# Designing a minibinder against a MEKHLA domain protein from Neocallimastigaceae

Target sequence: MENNSKKWYLEPNMVNHLNIILSSYKKYVGEDLFIRMTTEEQEKLKKCTNPTELAEFYYNCSIALVSHDGTPSKGDDPIFNYGNKYALTKFGYNIDEWCKLPSKYSAEQKEQEERDILLKETEEKGFAKEYNMRRISKTGDIFYAKECIVWNLVNSEGQLVGQAATF

Starting binder: GVEALLEEAEGFKTKEEMAALVERARKEMDLDTLKILLRRLLREHDDNEEIAEYLKEAIDIVQEERDAEYQ

Computed backbone of the complex, before any changes:
Amino acid sequence: MENNSKKWYLEPNMVNHLNIILSSYKKYVGEDLFIRMTTEEQEKLKKCTNPTELAEFYYNCSIALVSHDGTPSKGDDPIFNYGNKYALTKFGYNIDEWCKLPSKYSAEQKEQEERDILLKETEEKGFAKEYNMRRISKTGDIFYAKECIVWNLVNSEGQLVGQAATF
Amino acid sequence: GVEALLEEAEGFKTKEEMAALVERARKEMDLDTLKILLRRLLREHDDNEEIAEYLKEAIDIVQEERDAEYQ
Repeated sequence: MENNSKKWYLEPNMVNHLNIILSSYKKYVGEDLFIRMTTEEQEKLKKCTNPTELAEFYYNCSIALVSHDGTPSKGDDPIFNYGNKYALTKFGYNIDEWCKLPSKYSAEQKEQEERDILLKETEEKGFAKEYNMRRISKTGDIFYAKECIVWNLVNSEGQLVGQAATF
Repeated sequence: GVEALLEEAEGFKTKEEMAALVERARKEMDLDTLKILLRRLLREHDDNEEIAEYLKEAIDIVQEERDAEYQ
């Protein structure tokens, strides 16, 4: 088993960021993120007793989980700042590469208008769903996420700090 | 355009109503615009299982057609 101190997703700032991801999902979508997981995973989740175990669980779970640090209204190109193991594997990046990647590069140019509409709707409504989302990996491989949800991230002060997605 | 069709569809309850609108849209729009319309229709009707299922099938078809054009 790897040394806990070497796992970026268990660092205090990342544990706090995961809490924002999860609380924001429940706030906007109205349910817990874990209901998208298998029954076995949901039972395993009940056994997590602290934030570190929870962060380990979500990093290794069967759904993709990503986030970036911006919103469409800012006009900046948001940069990814979280990706669990499933997502990083699917997109083909390590965490250092991921956290330097503008989120628009997860999709080809021809998907940018659809992506812009999705992210703007998400910002305005709190969350939005996308079906059969077409994305591109680091190596240029195309993959499709059938059932996607994107939601706004708000910190404990109510400030909008980014957006997250699951598929 | 897209906004007018979204407005027209607001009260739809059956896939037959939606299919008729989508078939009209398919004759009037390119694939990129049609896919945007279908995605927005789906987000507006995701609580109607019959309509949502139809729209997902339509999106799959349009996505395949778009991918063929990219090649």

Nothing here was tested at the bench: all structures and effects on binding are a model's predictions.

## Step 1: R39K/D60L/Q63Y/D67I

Relative to the starting binder, R39K/D60L/Q63Y/D67I was expected to reduce affinity. On helix 3, K39 preserved the arginine's salt bridges to target E114 and E130. On helix 4, Y63 added a hydrogen bond to the target's N132 backbone, but L60 gave up polar bonds to target Y131, N132 and K146, and I67 lost those to R134 and Y144. Removing both aspartates plausibly outweighed the gain.

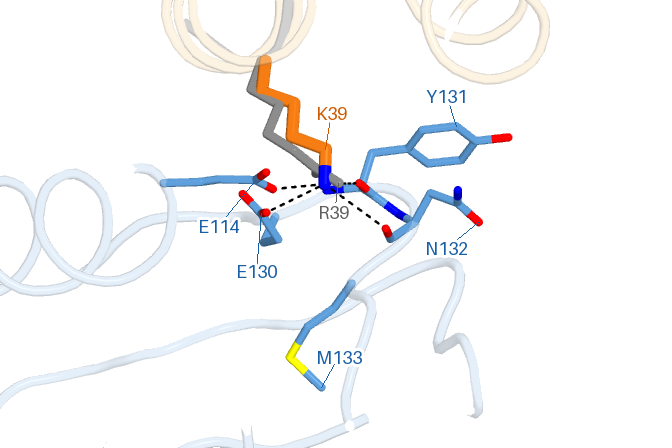
R39K beside target E114, E130, Y131 and N132, with the old side chain gray, the new one orange and target residues blue. Only one of the repeated predictions is pictured each time, with dashes for its possible hydrogen bonds; the text follows the consensus of the predictions, so the two can differ.

## Step 2: R43E/Y70V

A large reduction in affinity was expected from R43E/Y70V, which could not be placed reliably on the target. Binder R43, on helix 3, had formed salt bridges with target E121 and E130, which a glutamate would probably repel. Valine also shortened the helix 4 side chain that had rested against target K110.

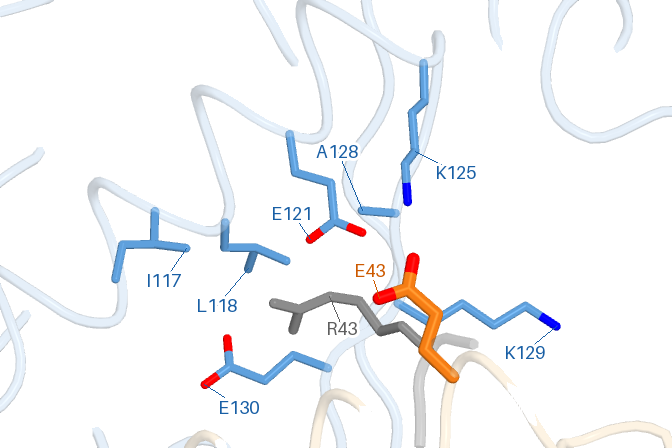
R43E with target residues including E121, K129 and E130.

## Step 3: R43A/I59S

R43A/I59S was likewise expected to reduce affinity sharply, and its binding arrangement was uncertain. Alanine removed the charge that paired with target E121 and E130, while serine replaced a hydrophobic helix 4 residue lying against target Y131. Either loss could have been responsible.

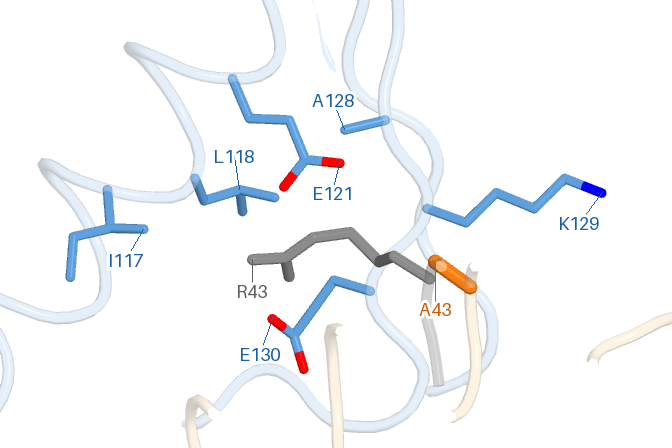
R43A near target E121, K129 and E130.

## Step 4: Y70R

Y70R was expected to enhance affinity and became the current lead. Near the end of helix 4, the tyrosine had simply leaned on target K110. Arginine kept that contact, reached target R134 and formed salt bridges with E108 and E111, while binder Q63 gained a hydrogen bond to target N132. Pairing with the glutamates apparently outweighed the nearby positive charges of K110 and R134.

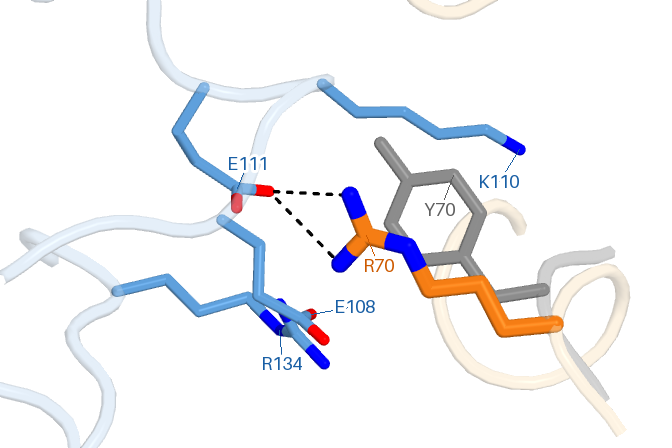
Y70R among target E108, K110, E111 and R134.

## Step 5: R40N/R43S/K56L/D60F

With R40N/R43S/K56L/D60F, affinity was expected to fall far below the current lead's, and no dependable complex emerged. Both helix 3 arginines had paired with target E121. On helix 4, K56 had paired with target E147, and D60 had hydrogen-bonded to Y131 and N132. Neutralizing them all probably stripped away too much polar complementarity.

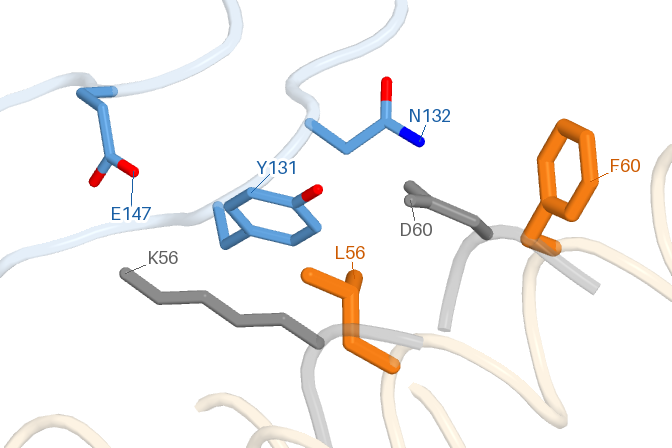
D60F and K56L, overlaid on the earlier design's pose, with target Y131, N132 and E147.

## Step 6: E28G

The single substitution E28G was expected to reduce affinity. Neither residue at this helix 2 position made lasting contact with the target. Elsewhere, binder R40 lost its salt bridge to target E121, and binder D32 gained one to K110. These shifts offered no clear explanation, although glycine can destabilize a helix.

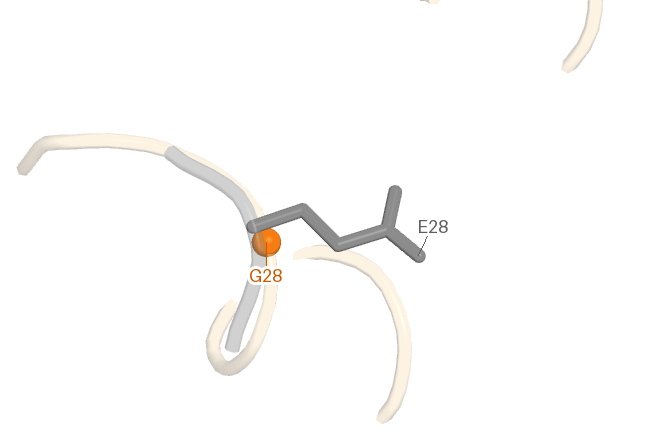
E28G, with no target residue near enough to be drawn.

## Step 7: D67E

For D67E, the expectation was reduced affinity. The longer acid on helix 4 retained the salt bridge to target R134 and the hydrogen bond to Y144, and lay against both residues. The local contacts therefore did not explain the decline, though farther away binder R40 lost its pairing with target E121.

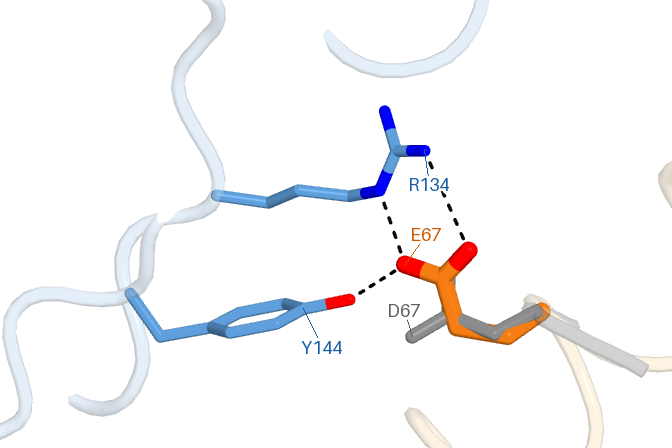
D67E facing target R134 and Y144.

## Step 8: K35Y/D67E

Combining K35Y/D67E was expected to reduce affinity greatly, leaving the binder's position in doubt. Tyrosine removed the charge with which helix 3's K35 had paired with target E114, and D67E again lengthened the acid facing R134. Without a reliable structure, the reason for so steep a drop remained unclear.

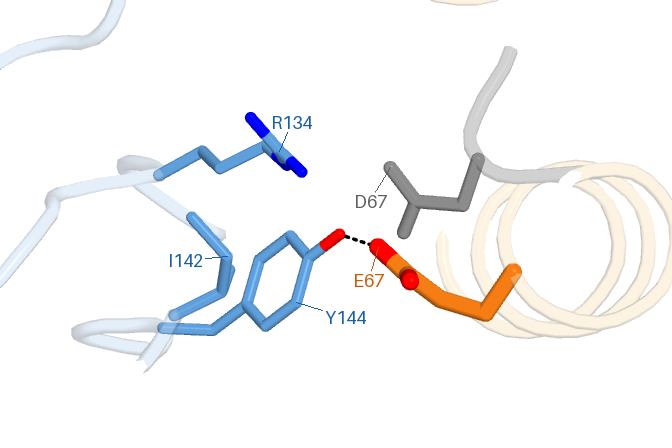
D67E near target R134, I142 and Y144.

## Step 9: K35Y/R39Q

K35Y/R39Q, both on helix 3, was expected to enhance affinity and was carried forward with Y70R as the current lead. Salt bridges to target E114 and E130 disappeared, but Y35 lay against both glutamates and hydrogen-bonded to E130. Q39 kept contact with target E130 and a hydrogen bond to the Y131 backbone.

Close fit and neutral hydrogen bonds could evidently stand in for charge here. Since K35Y had also been present in step 8, its effect probably depended on its partners; neither substitution was tried alone.

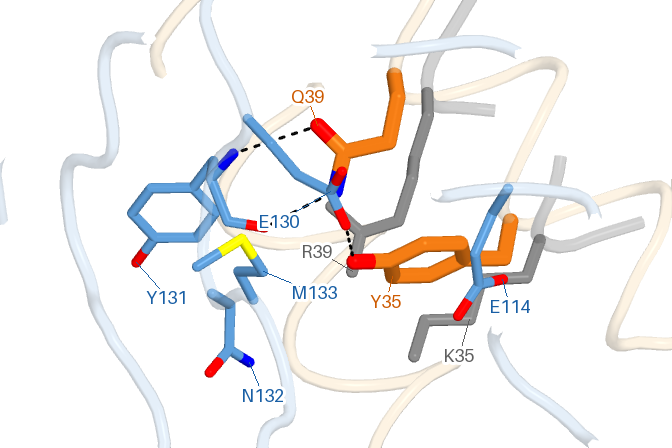
R39Q and K35Y beside target E114, E130, Y131 and N132.

## Step 10: R43Q

On its own, R43Q was expected to reduce affinity. Glutamine maintained the hydrogen bond to the target's K129 backbone but could not form the salt bridges to E121 and E130. Neighboring binder R40 also let go of target E121. This isolated substitution suggested that position 43 needed its positive charge, consistent with steps 2, 3 and 5.

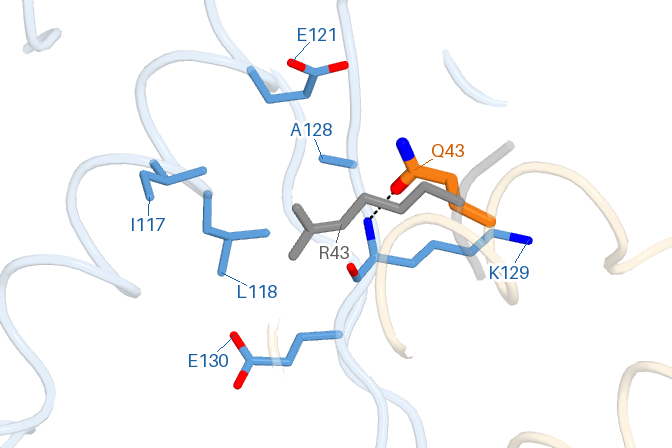
R43Q with target E121, A128, K129 and E130.

## Step 11: Y35F/I36Y/Q39M/K56F

Much lower affinity was expected for Y35F/I36Y/Q39M/K56F, whose placement could not be trusted. F35 lacked the hydroxyl for bonding to target E130, and M39 lacked the amide suited to the Y131 backbone. Bulky rings also replaced I36, against target E113, E114 and I117, and K56, against Y131. Lost hydrogen bonds and crowding were both plausible causes.

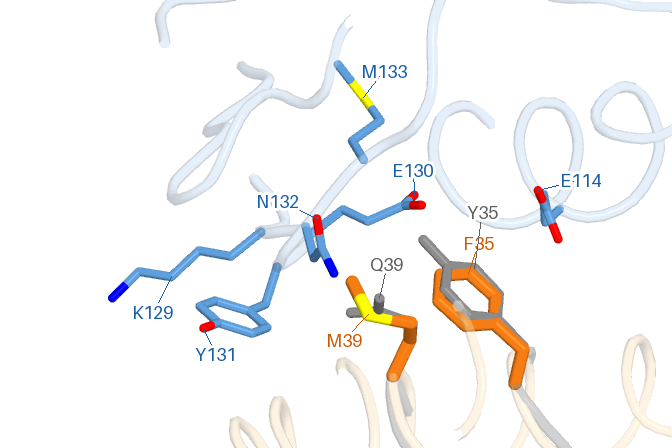
Y35F and Q39M, superimposed on the earlier design's pose, near target E114, E130 and Y131.

## Step 12: I59L/R66K

The helix 4 pair I59L/R66K was expected to reduce affinity. Leucine still met target Y131, but K66 only grazed target E111, whereas arginine had formed a salt bridge with E114. Lysine's shorter reach was a likely factor, although the change in shape at 59 may have contributed.

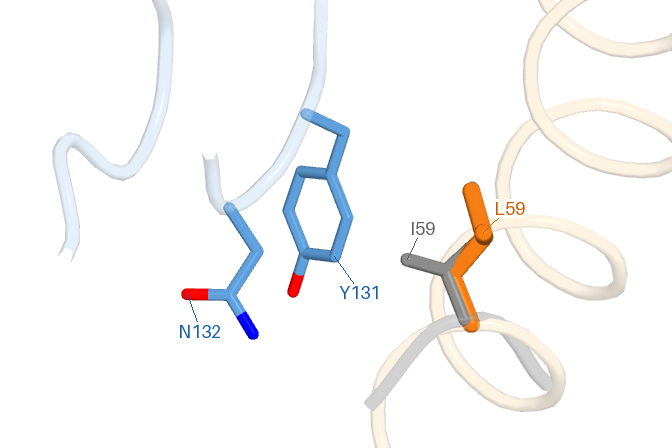
I59L next to target Y131 and N132.

## Step 13: I36N/L42N

I36N/L42N was expected to reduce affinity severely and gave no credible bound structure. On helix 3, I36 had nestled against target E113, E114 and I117, and L42 against target Y131. Asparagine is polar and a poor helix former, so it may have weakened both these contacts and the helix presenting them.

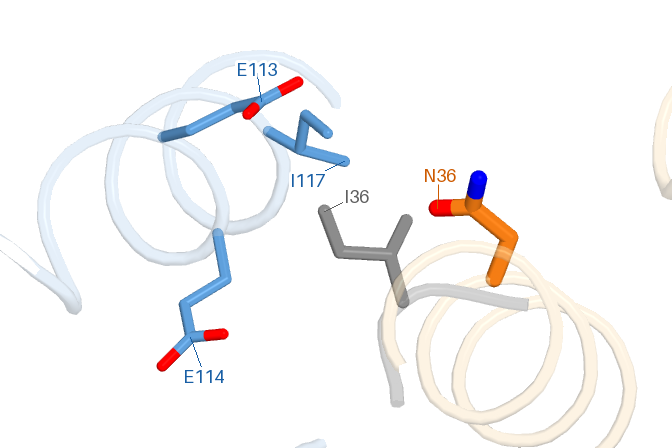
I36N, laid over the earlier design's pose, with target E113, E114 and I117.

## Step 14: Q39S/L42D/I59V/D60M

A steep loss of affinity was also expected from Q39S/L42D/I59V/D60M, with the docking left unresolved. All four binder positions had touched target Y131. The substitutions shortened residues 39 and 59, put a charge in place of hydrophobic L42, and removed D60's hydrogen bonding to target Y131 and N132. Together they probably dismantled the site that held the tyrosine.

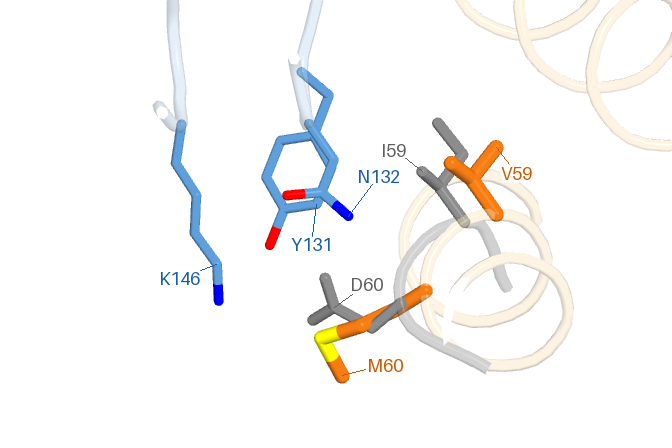
D60M and I59V near target Y131, N132 and K146.

## Step 15: R40N/D67Y

R40N/D67Y was expected to leave affinity essentially unchanged, so the current lead stayed. N40 lost the salt bridge to target E121 and merely brushed I117. Y67 traded polar bonds with target R134 and Y144 for contact with K110 and R134 and a hydrogen bond to E111. Gains may have offset losses, and neither original side chain seemed indispensable.

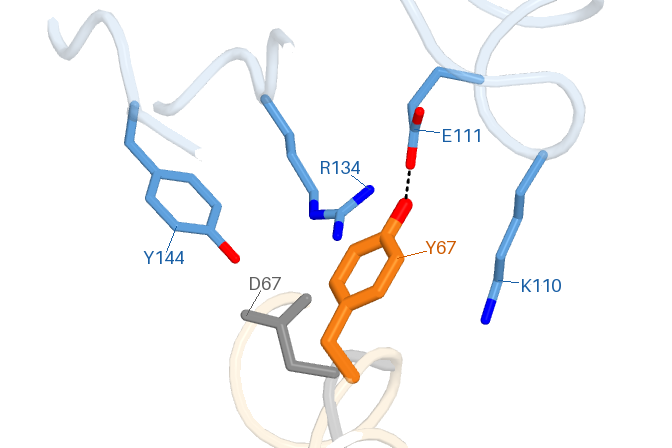
D67Y among target K110, E111, R134 and Y144.

## Step 16: A4E/E8Q/A58V/D67E

Together, A4E/E8Q/A58V/D67E were expected to enhance affinity, and all four entered the current lead. Positions 4 and 8 on helix 1 and 58 on helix 4 made no sustained target contact, while E67 retained the aspartate's bonds to target R134 and Y144. Binder D32 gained a salt bridge to target K110 and binder R70 touched R134, though binder R43 lost its pairing with E130.

The contacts did not settle the cause. D67E alone had been unfavorable in an earlier lead, so the different background or an indirect effect of the other substitutions may have mattered.

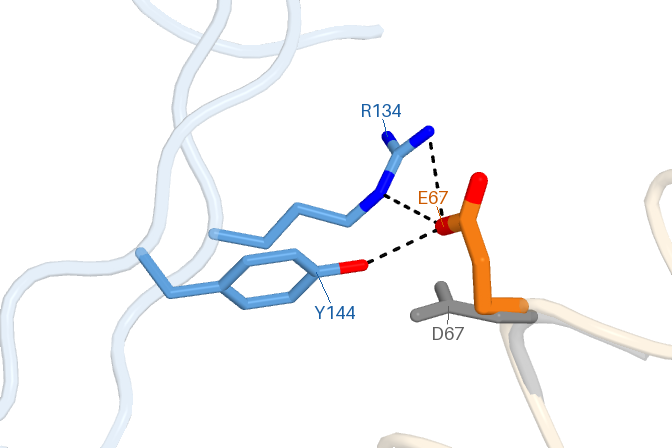
D67E alongside target R134 and Y144.

## Step 17: K56I/R66N

Affinity was expected to be reduced by K56I/R66N. I56 stayed against target Y131 but lost the salt bridge to E147, and N66 exchanged a salt bridge with target E114 for a hydrogen bond to K110. The binder's loop residue D46 also parted from target K129. As in step 12, the result was consistent with a preference for arginine at 66, without isolating it.

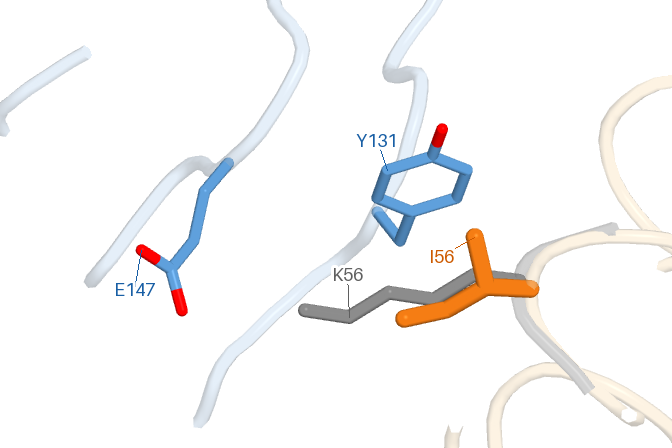
K56I beside target Y131 and E147.

## Step 18: R24K/D47G

No appreciable change in affinity was expected from R24K/D47G, and it was not carried forward. Position 24 on helix 2 and position 47 in a loop made no persistent target contact before or after, which probably explained their tolerance.

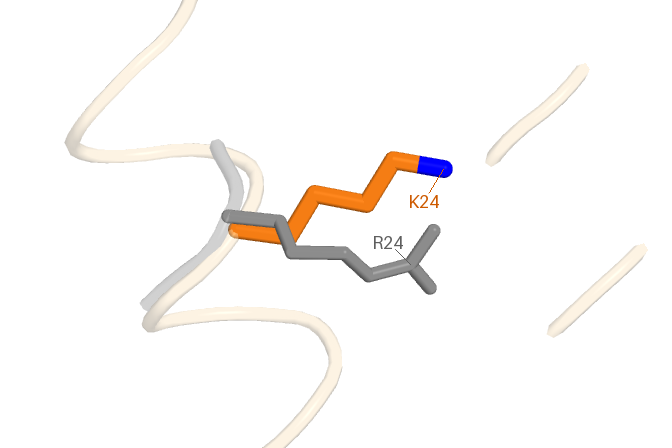
R24K, with no target residue close enough to show.

## Step 19: D32Y/Y35F/I59T/E67R

D32Y/Y35F/I59T/E67R was expected to reduce affinity drastically, and no convincing complex was found. Y32 removed the charge paired with target K110, F35 removed the hydroxyl bonded to E130, and T59 offered less hydrophobic surface to Y131. R67 put a positive charge where an acid had met target R134. Any of these could have contributed.

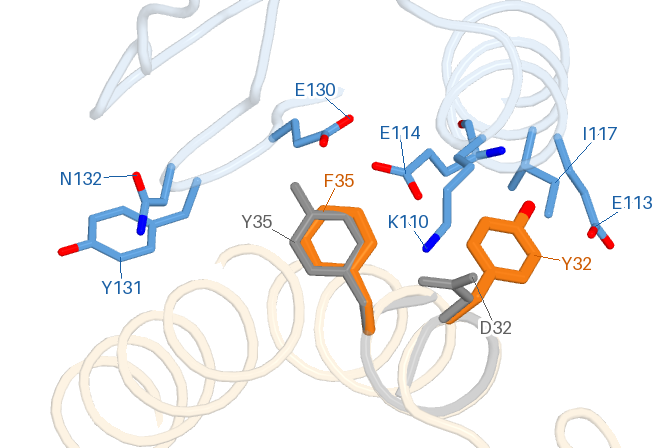
D32Y and Y35F, overlaid on the earlier design's pose, with target residues including K110, E114 and E130.

## The final design

The best design was the lead from step 16, carrying A4E/E8Q/K35Y/R39Q/A58V/D67E/Y70R. Its predicted affinity was far higher than the starting binder's, and its interface was modelled with confidence.

Final sequence: GVEELLEQAEGFKTKEEMAALVERARKEMDLDTLYILLQRLLREHDDNEEIAEYLKEVIDIVQEEREAERQ

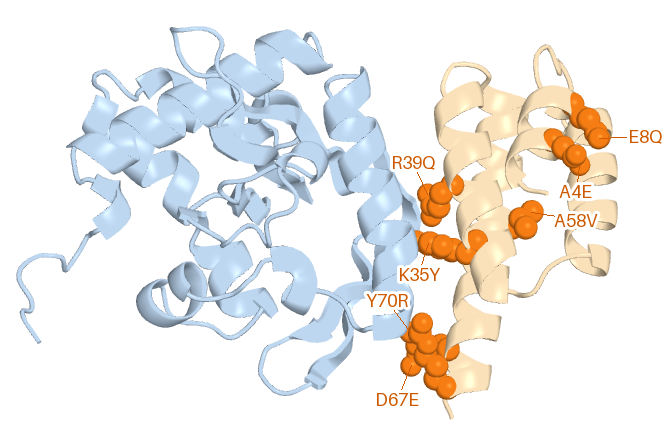
The whole final complex, with the target pale blue, the binder pale orange and side chains that differ from the start as orange spheres.

## What this target wants from a binder

The predictions favored an interface built from binder helices 3 and 4 around target Y131. Hydrophobic L42 and I59 and the long chain of K56 lay against that tyrosine, while Q39 and D60 supplied hydrogen bonds. Nearby, hydrophobic I36 covered target I117, and Q63 bonded to the target's N132 backbone.

Around this center, they favored matched charges: binder R43 toward target E121, K56 toward E147, R66 toward E114 and R70 toward E111. Binder acids at 32, 44, 46, 60 and 67 met target K110, K125, K129, K146 and R134, respectively. Single substitutions gave the clearest support to arginine at 43 and 70. Beside target E114 and E130, however, neutral Y35 and Q39 were preferred as a pair over the original basic residues.

The predictions argued against removing the charge at 43, placing glycine at 28 or putting a positive charge opposite target R134 at 67, though that last change was only tried in combination. Combinations that made 36, 42 or 59 polar, made 60 hydrophobic, or removed Y35's hydroxyl also fared poorly. Positions 24, 40 and 47 appeared more forgiving, and the best side chain at 67 seemed to depend on the rest of the binder.